Biochemist: The target is a DUF3558 domain-containing protein from Amycolatopsis.

Target sequence: MKPIATAAGAASILLVLTACSSPNGGQPAPASSNPPASSSNAASDVPKVPNPLDVAKYEQDPCSVLTQAQAAQAFNAVRNRKIAGNVAPVCTWNDSENSSLAIGLLPGQGGLATVYKNRSSTGYFEPAPSIDGYPAVFTNVLDNRSDGGCQVAVGVRADEAFTSSVILFKQSPSYGDPCSVALKAAGAALATIKAGA

Starting minibinder sequence: MYDFDLDSDELTDEDVKKMYDLAEAYKKAGGPMDRAFELILEKLSKEWKDLPKENRKEIKEILKGIYKDPKGMEDLPHLFTVLTFAK

Predicted structure:
Amino acid sequence: MKPIATAAGAASILLVLTACSSPNGGQPAPASSNPPASSSNAASDVPKVPNPLDVAKYEQDPCSVLTQAQAAQAFNAVRNRKIAGNVAPVCTWNDSENSSLAIGLLPGQGGLATVYKNRSSTGYFEPAPSIDGYPAVFTNVLDNRSDGGCQVAVGVRADEAFTSSVILFKQSPSYGDPCSVALKAAGAALATIKAGA
Amino acid sequence: MYDFDLDSDELTDEDVKKMYDLAEAYKKAGGPMDRAFELILEKLSKEWKDLPKENRKEIKEILKGIYKDPKGMEDLPHLFTVLTFAK
């Protein structure tokens, strides 16, 4: 984007991020460049979901995915808002410092198989321990974990996942560990979904 | 009223300028998301044509909400969710 030629001189930070995020000359050895696995969307690497859950209720009413008590306990939530979406119906909760938690349902988006397919082009990808028997992955399109952000995707069916995504303000006591907050909220949402199954 | 053309799946020069204005306003607000938002707008501008059409439409709705209301910055996690599953 040529018009973005940052007139304000944060260029060194952007250049570092650009260099880190575009290691074109750093393509690993061509040793992997000719395998049948160049389509390394290894479907066999995608974790299975042995006990699929029905999440249609939460796709229509995403704010019901956490009870009021769960939202207060997991995130110190004081308010929420439903956000309609064809791709991702979402509920956003906020605490009294306006930090944000979003739980999003993604019907028709391929579940964790899509997350695994995208892993080489995402900002970070770190498989997590399962949550109550459901596979989970820390992943986002950019890496803001040092800036109070984290997202985890949890597979609830072979073709569907939900996300737990947080952005914490610097005054949040959990700012330095946003992934633990994203996990706690994901566990609470999963408990609600399992109880309503 | 509306700042983005929701009926179009293109990013126009005017849309891009509005995205820059939004990033500048966000930076001046000094929020914890100032670097994250700037990086995501740069990523969107670069990758827009590779996004599925339904995702592009939903992203424009999110950006319109953020641009109309400073509290709409709380919708960044929704944007992350949509983008995580876009191919």
């Amino acid at each position: 984007m040529k018009p973005i030629a940052t007139a304000a001189g944060a260029a060194s930070i952007l250049l570092v991020l650009t260099a880190c995020s575009s290691p074109n000359g750093g393509q690993p050895a061509p040793a992997s460049s000719n395998p049948p696995a160049s389509s390394s969307n290894a479907a066999s690497d995608v974790p299975k979901v042995p006990n699929p859950l029905d999440v249609a209720k939460y796709e229509q009413d995403p704010c019901s995915v956490l009870t009021q008590a769960q939202a207060a306990q997991a995130f110190n939530a004081v308010r929420n808002r439903k956000i309609a979406g064809n791709v991702a119906p979402v509920c956003t909760w906020n605490d009294s410092e306006n930090s944000s938690l979003a739980i999003g349902l993604l019907p028709g988006q391929g579940g964790l198989a899509t997350v695994y397919k995208n892993r080489s082009s995402t900002g970070y990808f770190e498989p997590a321990p399962s949550i109550d028997g459901y596979p989970a992955v820390f992943t986002n399109v950019l890496d803001n974990r040092s800036d109070g952000g984290c997202q985890v995707a949890v597979g609830v069916r072979a073709d569907e996942a939900f996300t737990s995504s947080v952005i914490l303000f610097k005054q949040s006591p959990s700012y330095g560990d946003p992934c633990s907050v994203a996990l706690k909220a994901a566990g609470a949402a999963l408990a609600t979904i399992k109880a309503g199954a | 009223m509306y700042d983005f053309d929701l009926d179009s799946d293109e990013l126009t020069d005017e849309d891009v300028k509005k995205m820059y204005d939004l990033a500048e306003a966000y930076k001046k607000a000094g929020g914890p998301m100032d670097r994250a938002f700037e990086l995501i707008l740069e990523k969107l501008s670069k990758e827009w044509k590779d996004l599925p059409k339904e995702n592009r439409k939903e992203i424009k709705e999110i950006l319109k909400g953020i641009y109309k209301d400073p509290k709409g910055m709380e919708d960044l996690p929704h944007l992350f969710t949509v983008l995580t599953f876009a191919k």

Every structure and binding effect we discuss is a computational prediction, not a measurement.

What does K87A do, at the binder's C-terminus?

Structural biologist: Predicted affinity is essentially unchanged, so the starting design remains the parent. The lysine rests against target K117, whereas alanine only grazes target N118. That terminal contact seems dispensable.

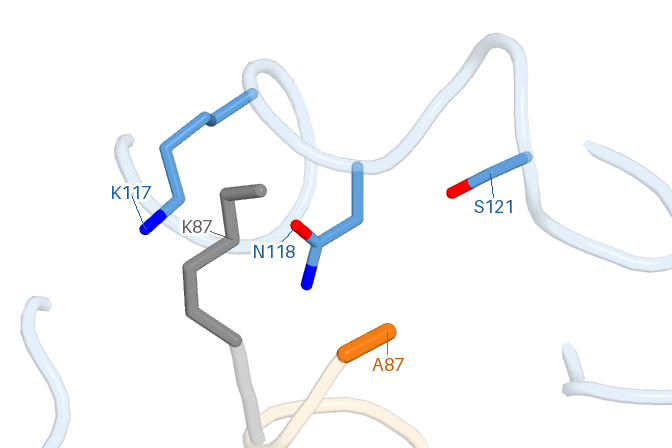
K87A near target K117, N118 and S121, with the old side chain gray, the new one orange and target residues blue. Each close-up shows one of several predicted models, with close polar atoms joined by dashes; a bond that most other predictions lack is treated as absent in the text.

Biochemist: What about M33D+F80D+V82I, one mutation in a loop and two in helix 4?

Structural biologist: That is a large predicted loss, and none is kept. M33 and F80 both give up packing against target I167. D80 hydrogen-bonds to target N140 and S165 but loses the ring's contact with L142, and I82 lacks valine's hold on target V87. Placing carboxylates against a hydrophobic surface is probably costly, although the three effects cannot be separated.

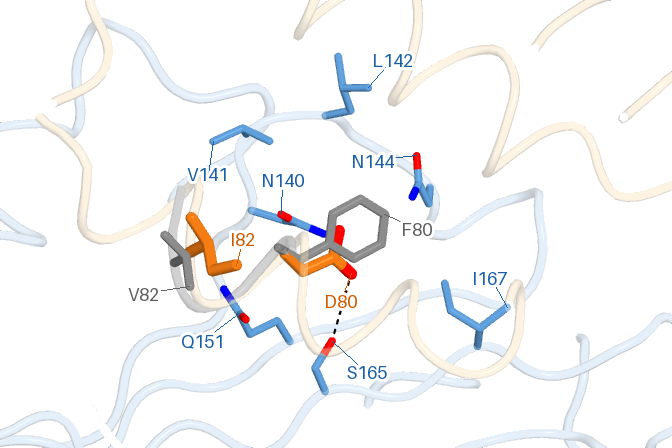
F80D and V82I, with target N140, L142, S165 and I167.

Biochemist: And K27F, in helix 1?

Structural biologist: It is predicted to be neutral, and the parent stays. Neither side chain makes a lasting contact with the target.

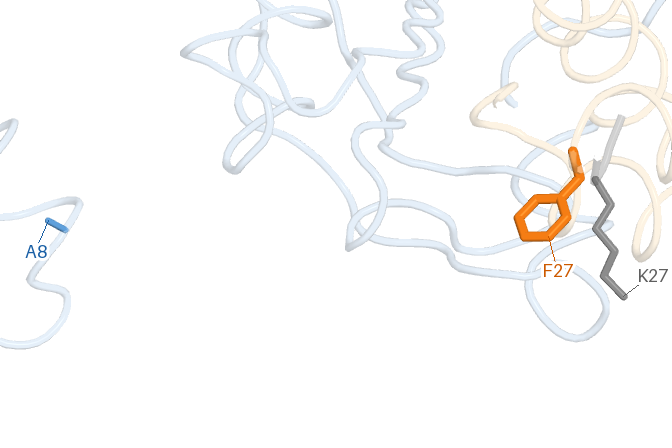
K27F, shown with target A8.

Biochemist: How does V82Y fare?

Structural biologist: It is expected to reduce affinity, so valine stays. Tyrosine keeps the contact with target V87 and adds A88, but binder E58 and H78 both lose their hydrogen bonds to the A88 backbone. The bulky ring may crowd this target loop, costing more than its extra packing returns.

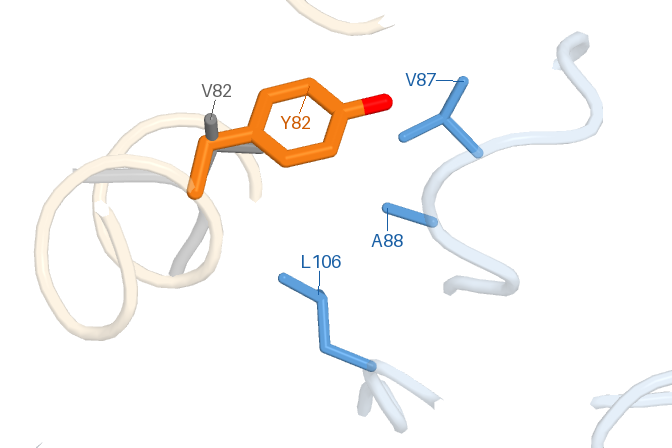
V82Y beside target V87, A88 and L106.

Biochemist: What happens with E58V, in helix 3?

Structural biologist: A predicted loss, and it is dropped. Glutamate lies against target G85 and V87 and hydrogen-bonds to the backbone of N86, V87 and A88. Valine retains only the V87 packing, and binder N55 and V82 lose theirs. A carboxylate can accept bonds from several backbone amides at once, so E58 probably holds the loop in place for its neighbors.

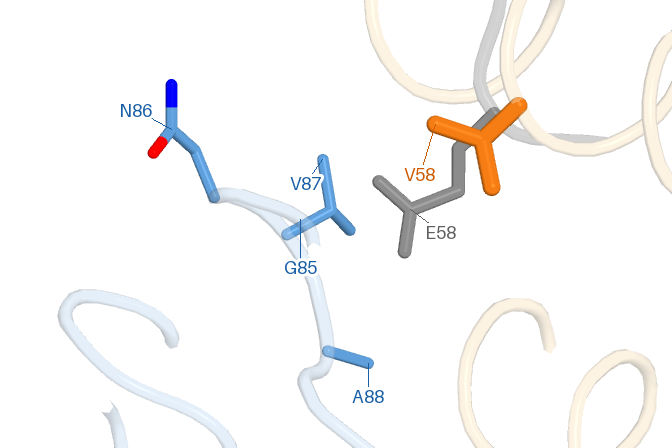
E58V at target G85, N86, V87 and A88.

Biochemist: K28E reverses a charge in helix 1. What follows?

Structural biologist: No real change in predicted affinity, so the parent stands. Neither residue engages the target steadily. Binder K87 picks up packing with target N118 and a hydrogen bond to S121, without evident benefit.

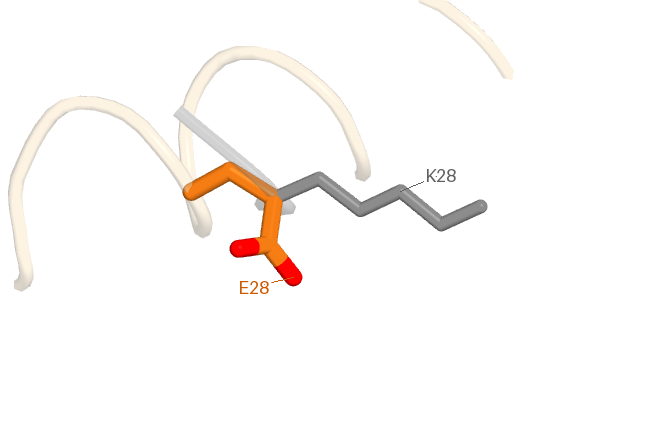
K28E, with no target residue near enough to be drawn.

Biochemist: What does F80V do?

Structural biologist: It is expected to reduce affinity and is not kept. Phenylalanine lies across target N140, L142 and I167, while valine merely brushes N140, Q151 and S165. Binder M33 gains a contact with target F169, apparently too little to compensate. Being hydrophobic seems insufficient at position 80 without the reach of a ring.

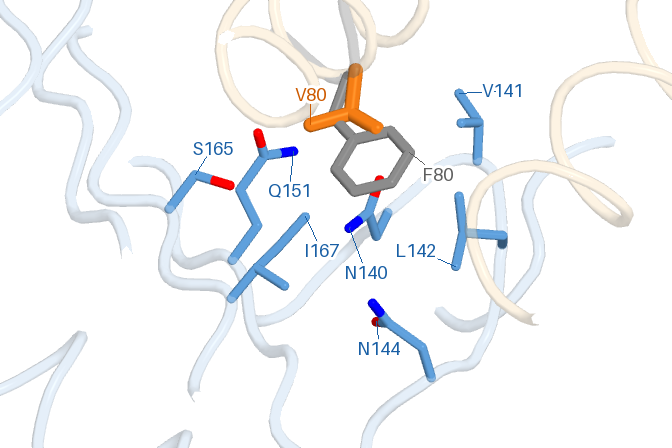
F80V among target N140, L142, Q151, S165 and I167.

Biochemist: And K43F, in helix 2?

Structural biologist: The prediction is level with the parent, which stays. Neither residue has a stable target partner here. Elsewhere, binder P77 gains a contact with target S100, while binder M33 loses one with target I167.

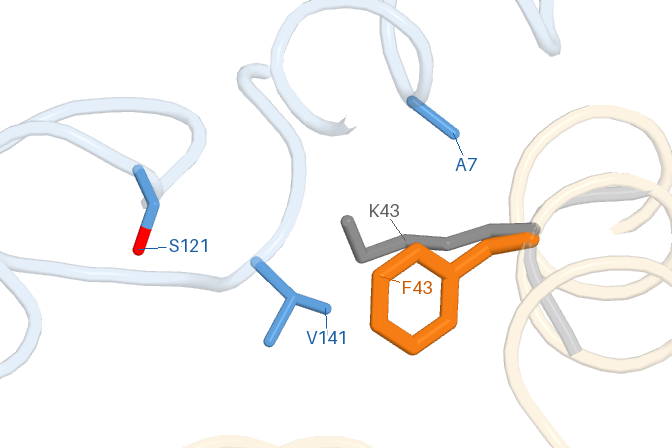
K43F, with target A7, S121 and V141.

Biochemist: How about the loop mutation P32V?

Structural biologist: Affinity is expected to hold steady, and proline is retained. Both residues touch target F169, suggesting that either small nonpolar side chain will serve.

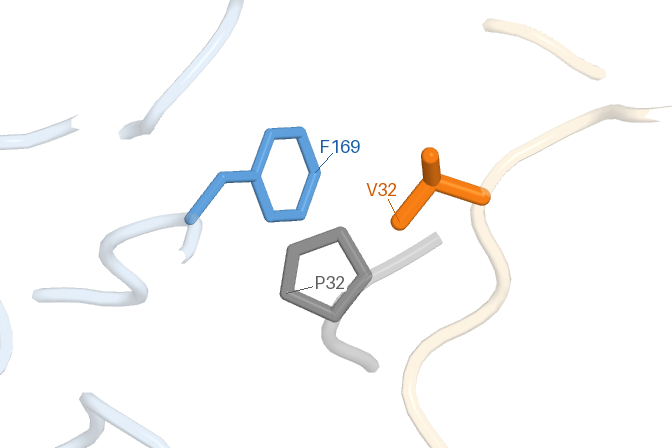
P32V beside target F169, with the old binder laid onto the new pose.

Biochemist: F85Y adds a hydroxyl at the end of helix 4. What is the result?

Structural biologist: A predicted loss, so phenylalanine stays. It occupies a pocket formed by target L106, Q109, G111, T114, V115, A161 and T163, and tyrosine no longer contacts the last two. Binder F80 also loses target L142, binder V82 loses target V87, and the backbone of binder T84 loses its hydrogen bond to target N118. The pocket may accommodate the hydroxyl poorly, unsettling the helix.

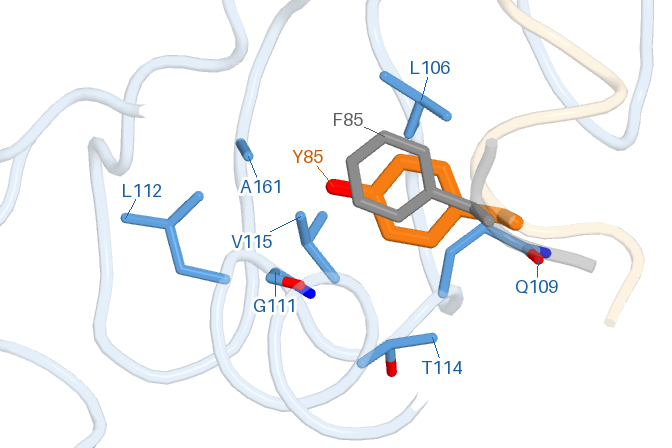
F85Y among target L106, Q109, T114, V115 and A161.

Biochemist: What about E74L, earlier in that helix?

Structural biologist: It makes no appreciable difference to predicted affinity and is not carried forward. Glutamate forms a salt bridge with target R79 and touches N94, whereas leucine touches target N98. That salt bridge seems to contribute little, as is common for ion pairs exposed to water.

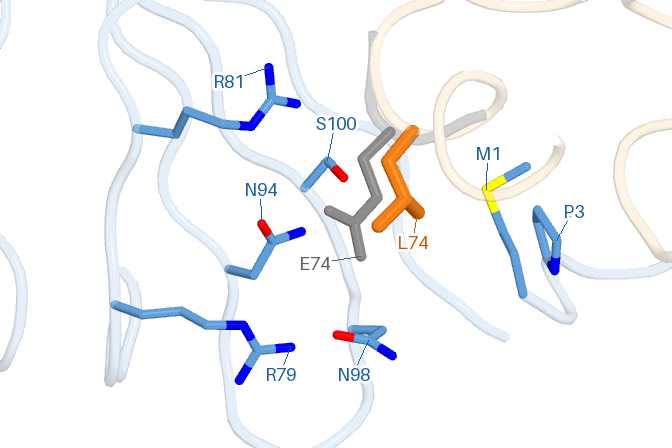
E74L near target R79, R81, N94 and N98.

Biochemist: How does the variant A36W+E61K+F80Y compare?

Structural biologist: It is a predicted gain and becomes the parent. In helix 2, A36 touches only target L142, but tryptophan extends across L142, D143, N144 and D147 and hydrogen-bonds to D147. Position 61, in helix 3, has no steady contact before or after. Y80 keeps target N140 and I167 but loses L142. The indole, offering both a broad face and a hydrogen-bond donor, is a plausible contributor, but no variant isolates it.

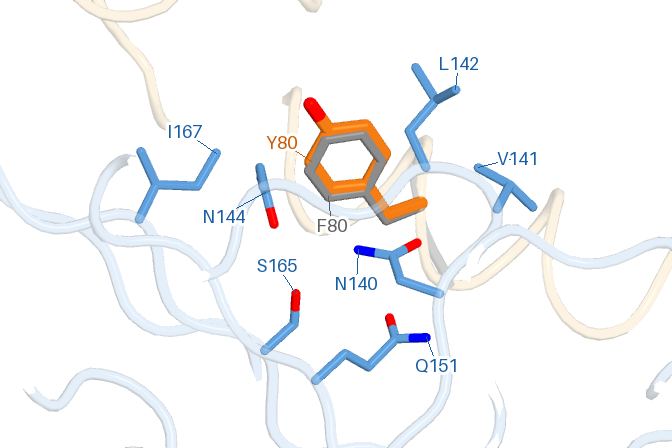
F80Y among target N140, L142, N144 and I167.

Biochemist: On that parent, what does I40V+E58D+F85Q do?

Structural biologist: The combination is expected to reduce affinity and is set aside. In helix 2, V40 scarcely reaches target L142, which isoleucine contacts. The shorter D58 still touches target V87 but loses glutamate's backbone hydrogen bonds. Q85 hydrogen-bonds to target T163 and the G104 backbone, yet gives up much of the pocket, and binder T81 loses its packing against target L106 and T163. New contacts elsewhere, including binder T84 with target V115, apparently fall short. Any of the three mutations could contribute.

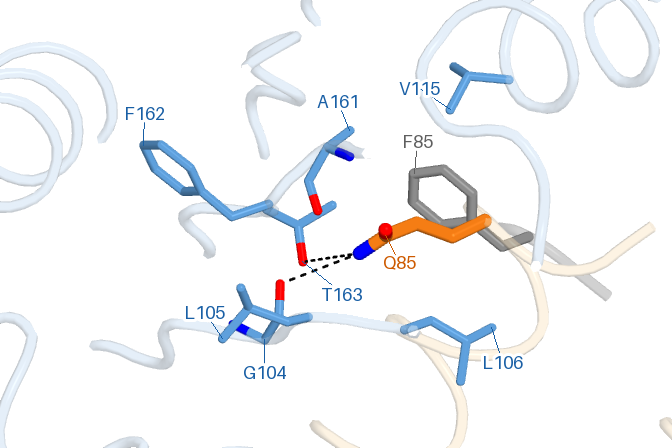
F85Q among target G104, L106, V115 and T163.

Biochemist: And E58V alone, in this new background?

Structural biologist: Again a predicted loss, so E58 remains. Valine touches target V87 but cannot replace the hydrogen bonds to that loop. Binder H78 also loses its bond to target A88, and binder V82 its contact with target V87. The same outcome in two parents supports the idea of glutamate as an anchor.

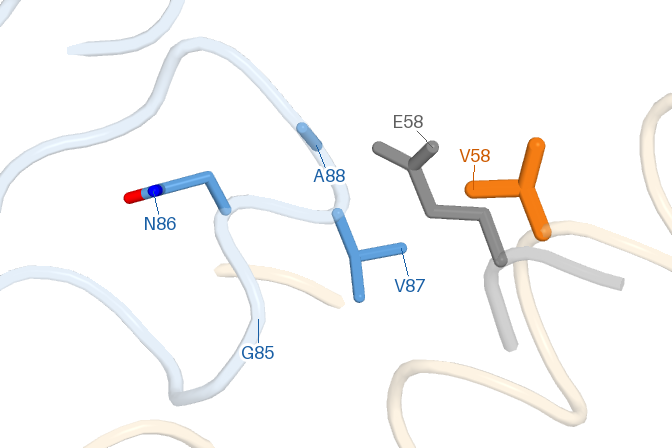
E58V beside the target stretch from G85 to A88.

Biochemist: What comes of P77L, in helix 4?

Structural biologist: It is expected to enhance affinity, and this variant is the new parent. Proline contacts target S165 and I167; leucine keeps both and adds S100, L101, A102 and V166, all in strands. Binder E74 gains a hydrogen bond to target T92, and binder T81 meets target V90. Broader coverage of the sheet seems to outweigh losing binder P32's contact with target F169 and the salt bridges from binder E74 and D75 to target R79 and R81. Removing proline may also suit the helix.

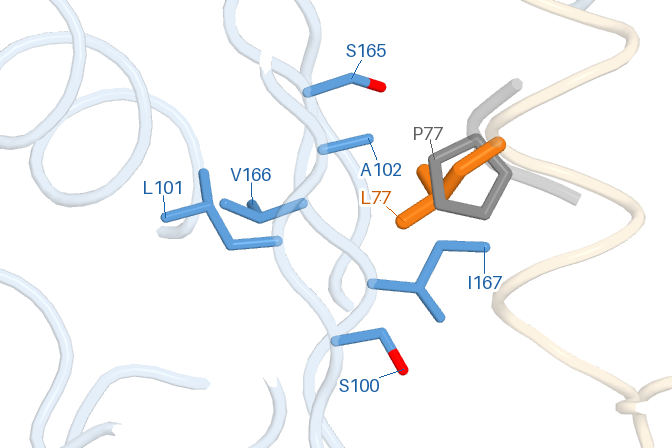
P77L against target S100, L101, A102, S165, V166 and I167.

Biochemist: What about E74R+H78I+L83R, all in helix 4?

Structural biologist: A large predicted loss, so the parent is unchanged. In the parent, E74 now pairs with target R81 and hydrogen-bonds to T92, H78 sits against target I83 and V90, and L83 meets target V141. The variant cannot be placed reliably on the target, so its contacts cannot explain the result. Repulsion from target R81, or a charge beside target V141, is only a possibility.

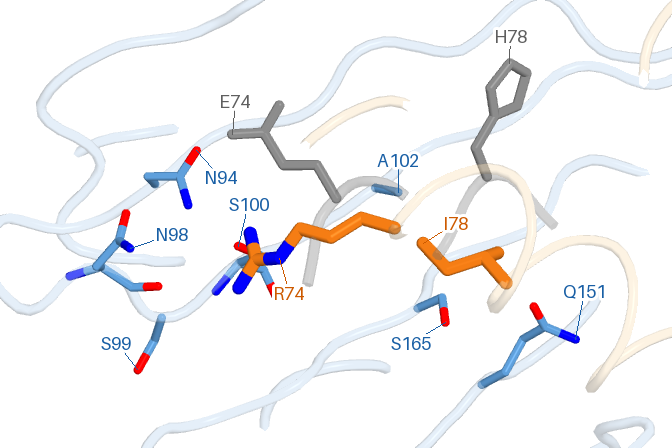
E74R and H78I, with the variant laid onto the parent's pose, near target N94, N98, S100 and S165.

Biochemist: How does I40W turn out?

Structural biologist: It is expected to reduce affinity, and isoleucine stays. Tryptophan keeps target L142 and adds V141, and some contacts return elsewhere, including binder H78's bond to target A88. However, binder K43 loses a contact it has with target V141 in this parent, and binder E74 loses its bonds to target R81 and T92. The larger ring may shift the binder, though these mixed changes give no clear explanation.

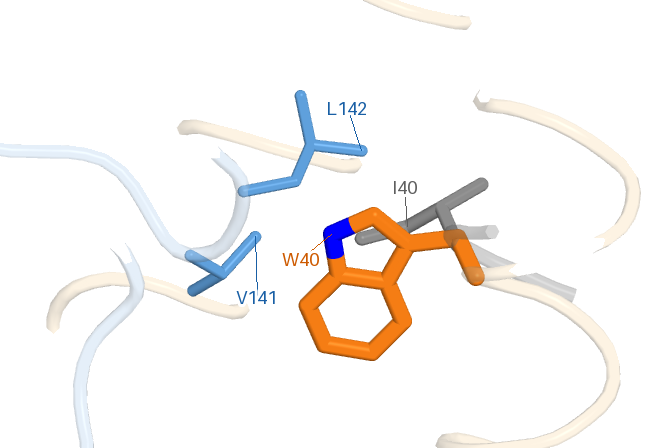
I40W beside target V141 and L142, with the old binder laid onto the new pose.

Biochemist: And L77M?

Structural biologist: That brings a predicted gain and is kept. Methionine touches the same target residues as leucine, S100 to A102 and S165 to I167. Binder P32 and M73 gain contacts with target F169, while binder E74 packs against target R81 but loses its hydrogen bond to T92. The contacts alone do not settle the reason; a flexible, unbranched chain may simply fit the sheet more comfortably.

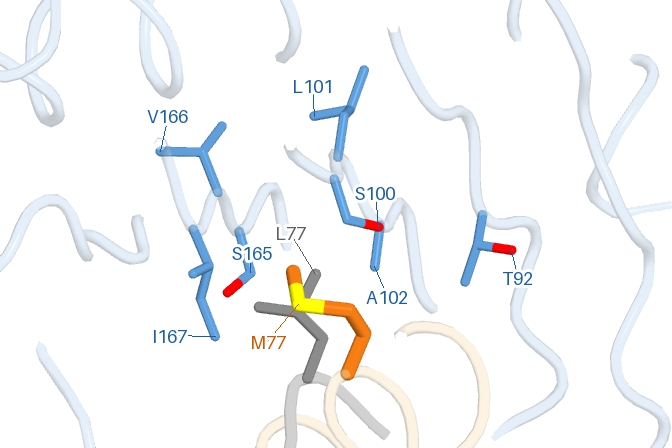
L77M with target T92, S100, A102, S165 and I167.

Biochemist: Which design comes out best overall?

Structural biologist: The one carrying A36W+E61K+P77M+F80Y, a large predicted gain over the start, with a confidently modelled interface.

Final sequence: MYDFDLDSDELTDEDVKKMYDLAEAYKKAGGPMDRWFELILEKLSKEWKDLPKENRKEIKKILKGIYKDPKGMEDLMHLYTVLTFAK

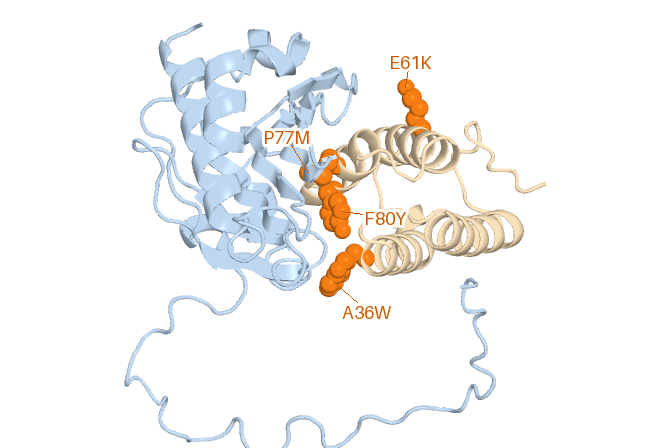
The whole final complex, with the target pale blue, the binder pale orange and side chains that differ from the start as orange spheres.

Biochemist: So what does this target want from a binder?

Structural biologist: The predictions favor a helix 4 that covers the target's strands with well-fitted, largely nonpolar side chains. That means methionine at binder position 77, ahead of leucine and then proline, an aromatic ring at 80 against target N140 and I167, and phenylalanine at 85 in the pocket around target L106 and V115. On one flank, they favor glutamate at binder position 58, bonding to the target backbone from N86 to A88, with a compact valine at binder position 82. On the other, they favor isoleucine at 40 against target L142, and possibly tryptophan at 36, whose support comes only from a combined variant.

The single substitutions at binder positions 27, 28, 32, 43, 74 and 87 matter little. The predictions argue against removing the carboxylate at 58, shrinking the residue at 80, adding polarity at 85, or putting large rings at 40 and 82. They also disfavor combinations that place charges where the binder meets the target's hydrophobic surface.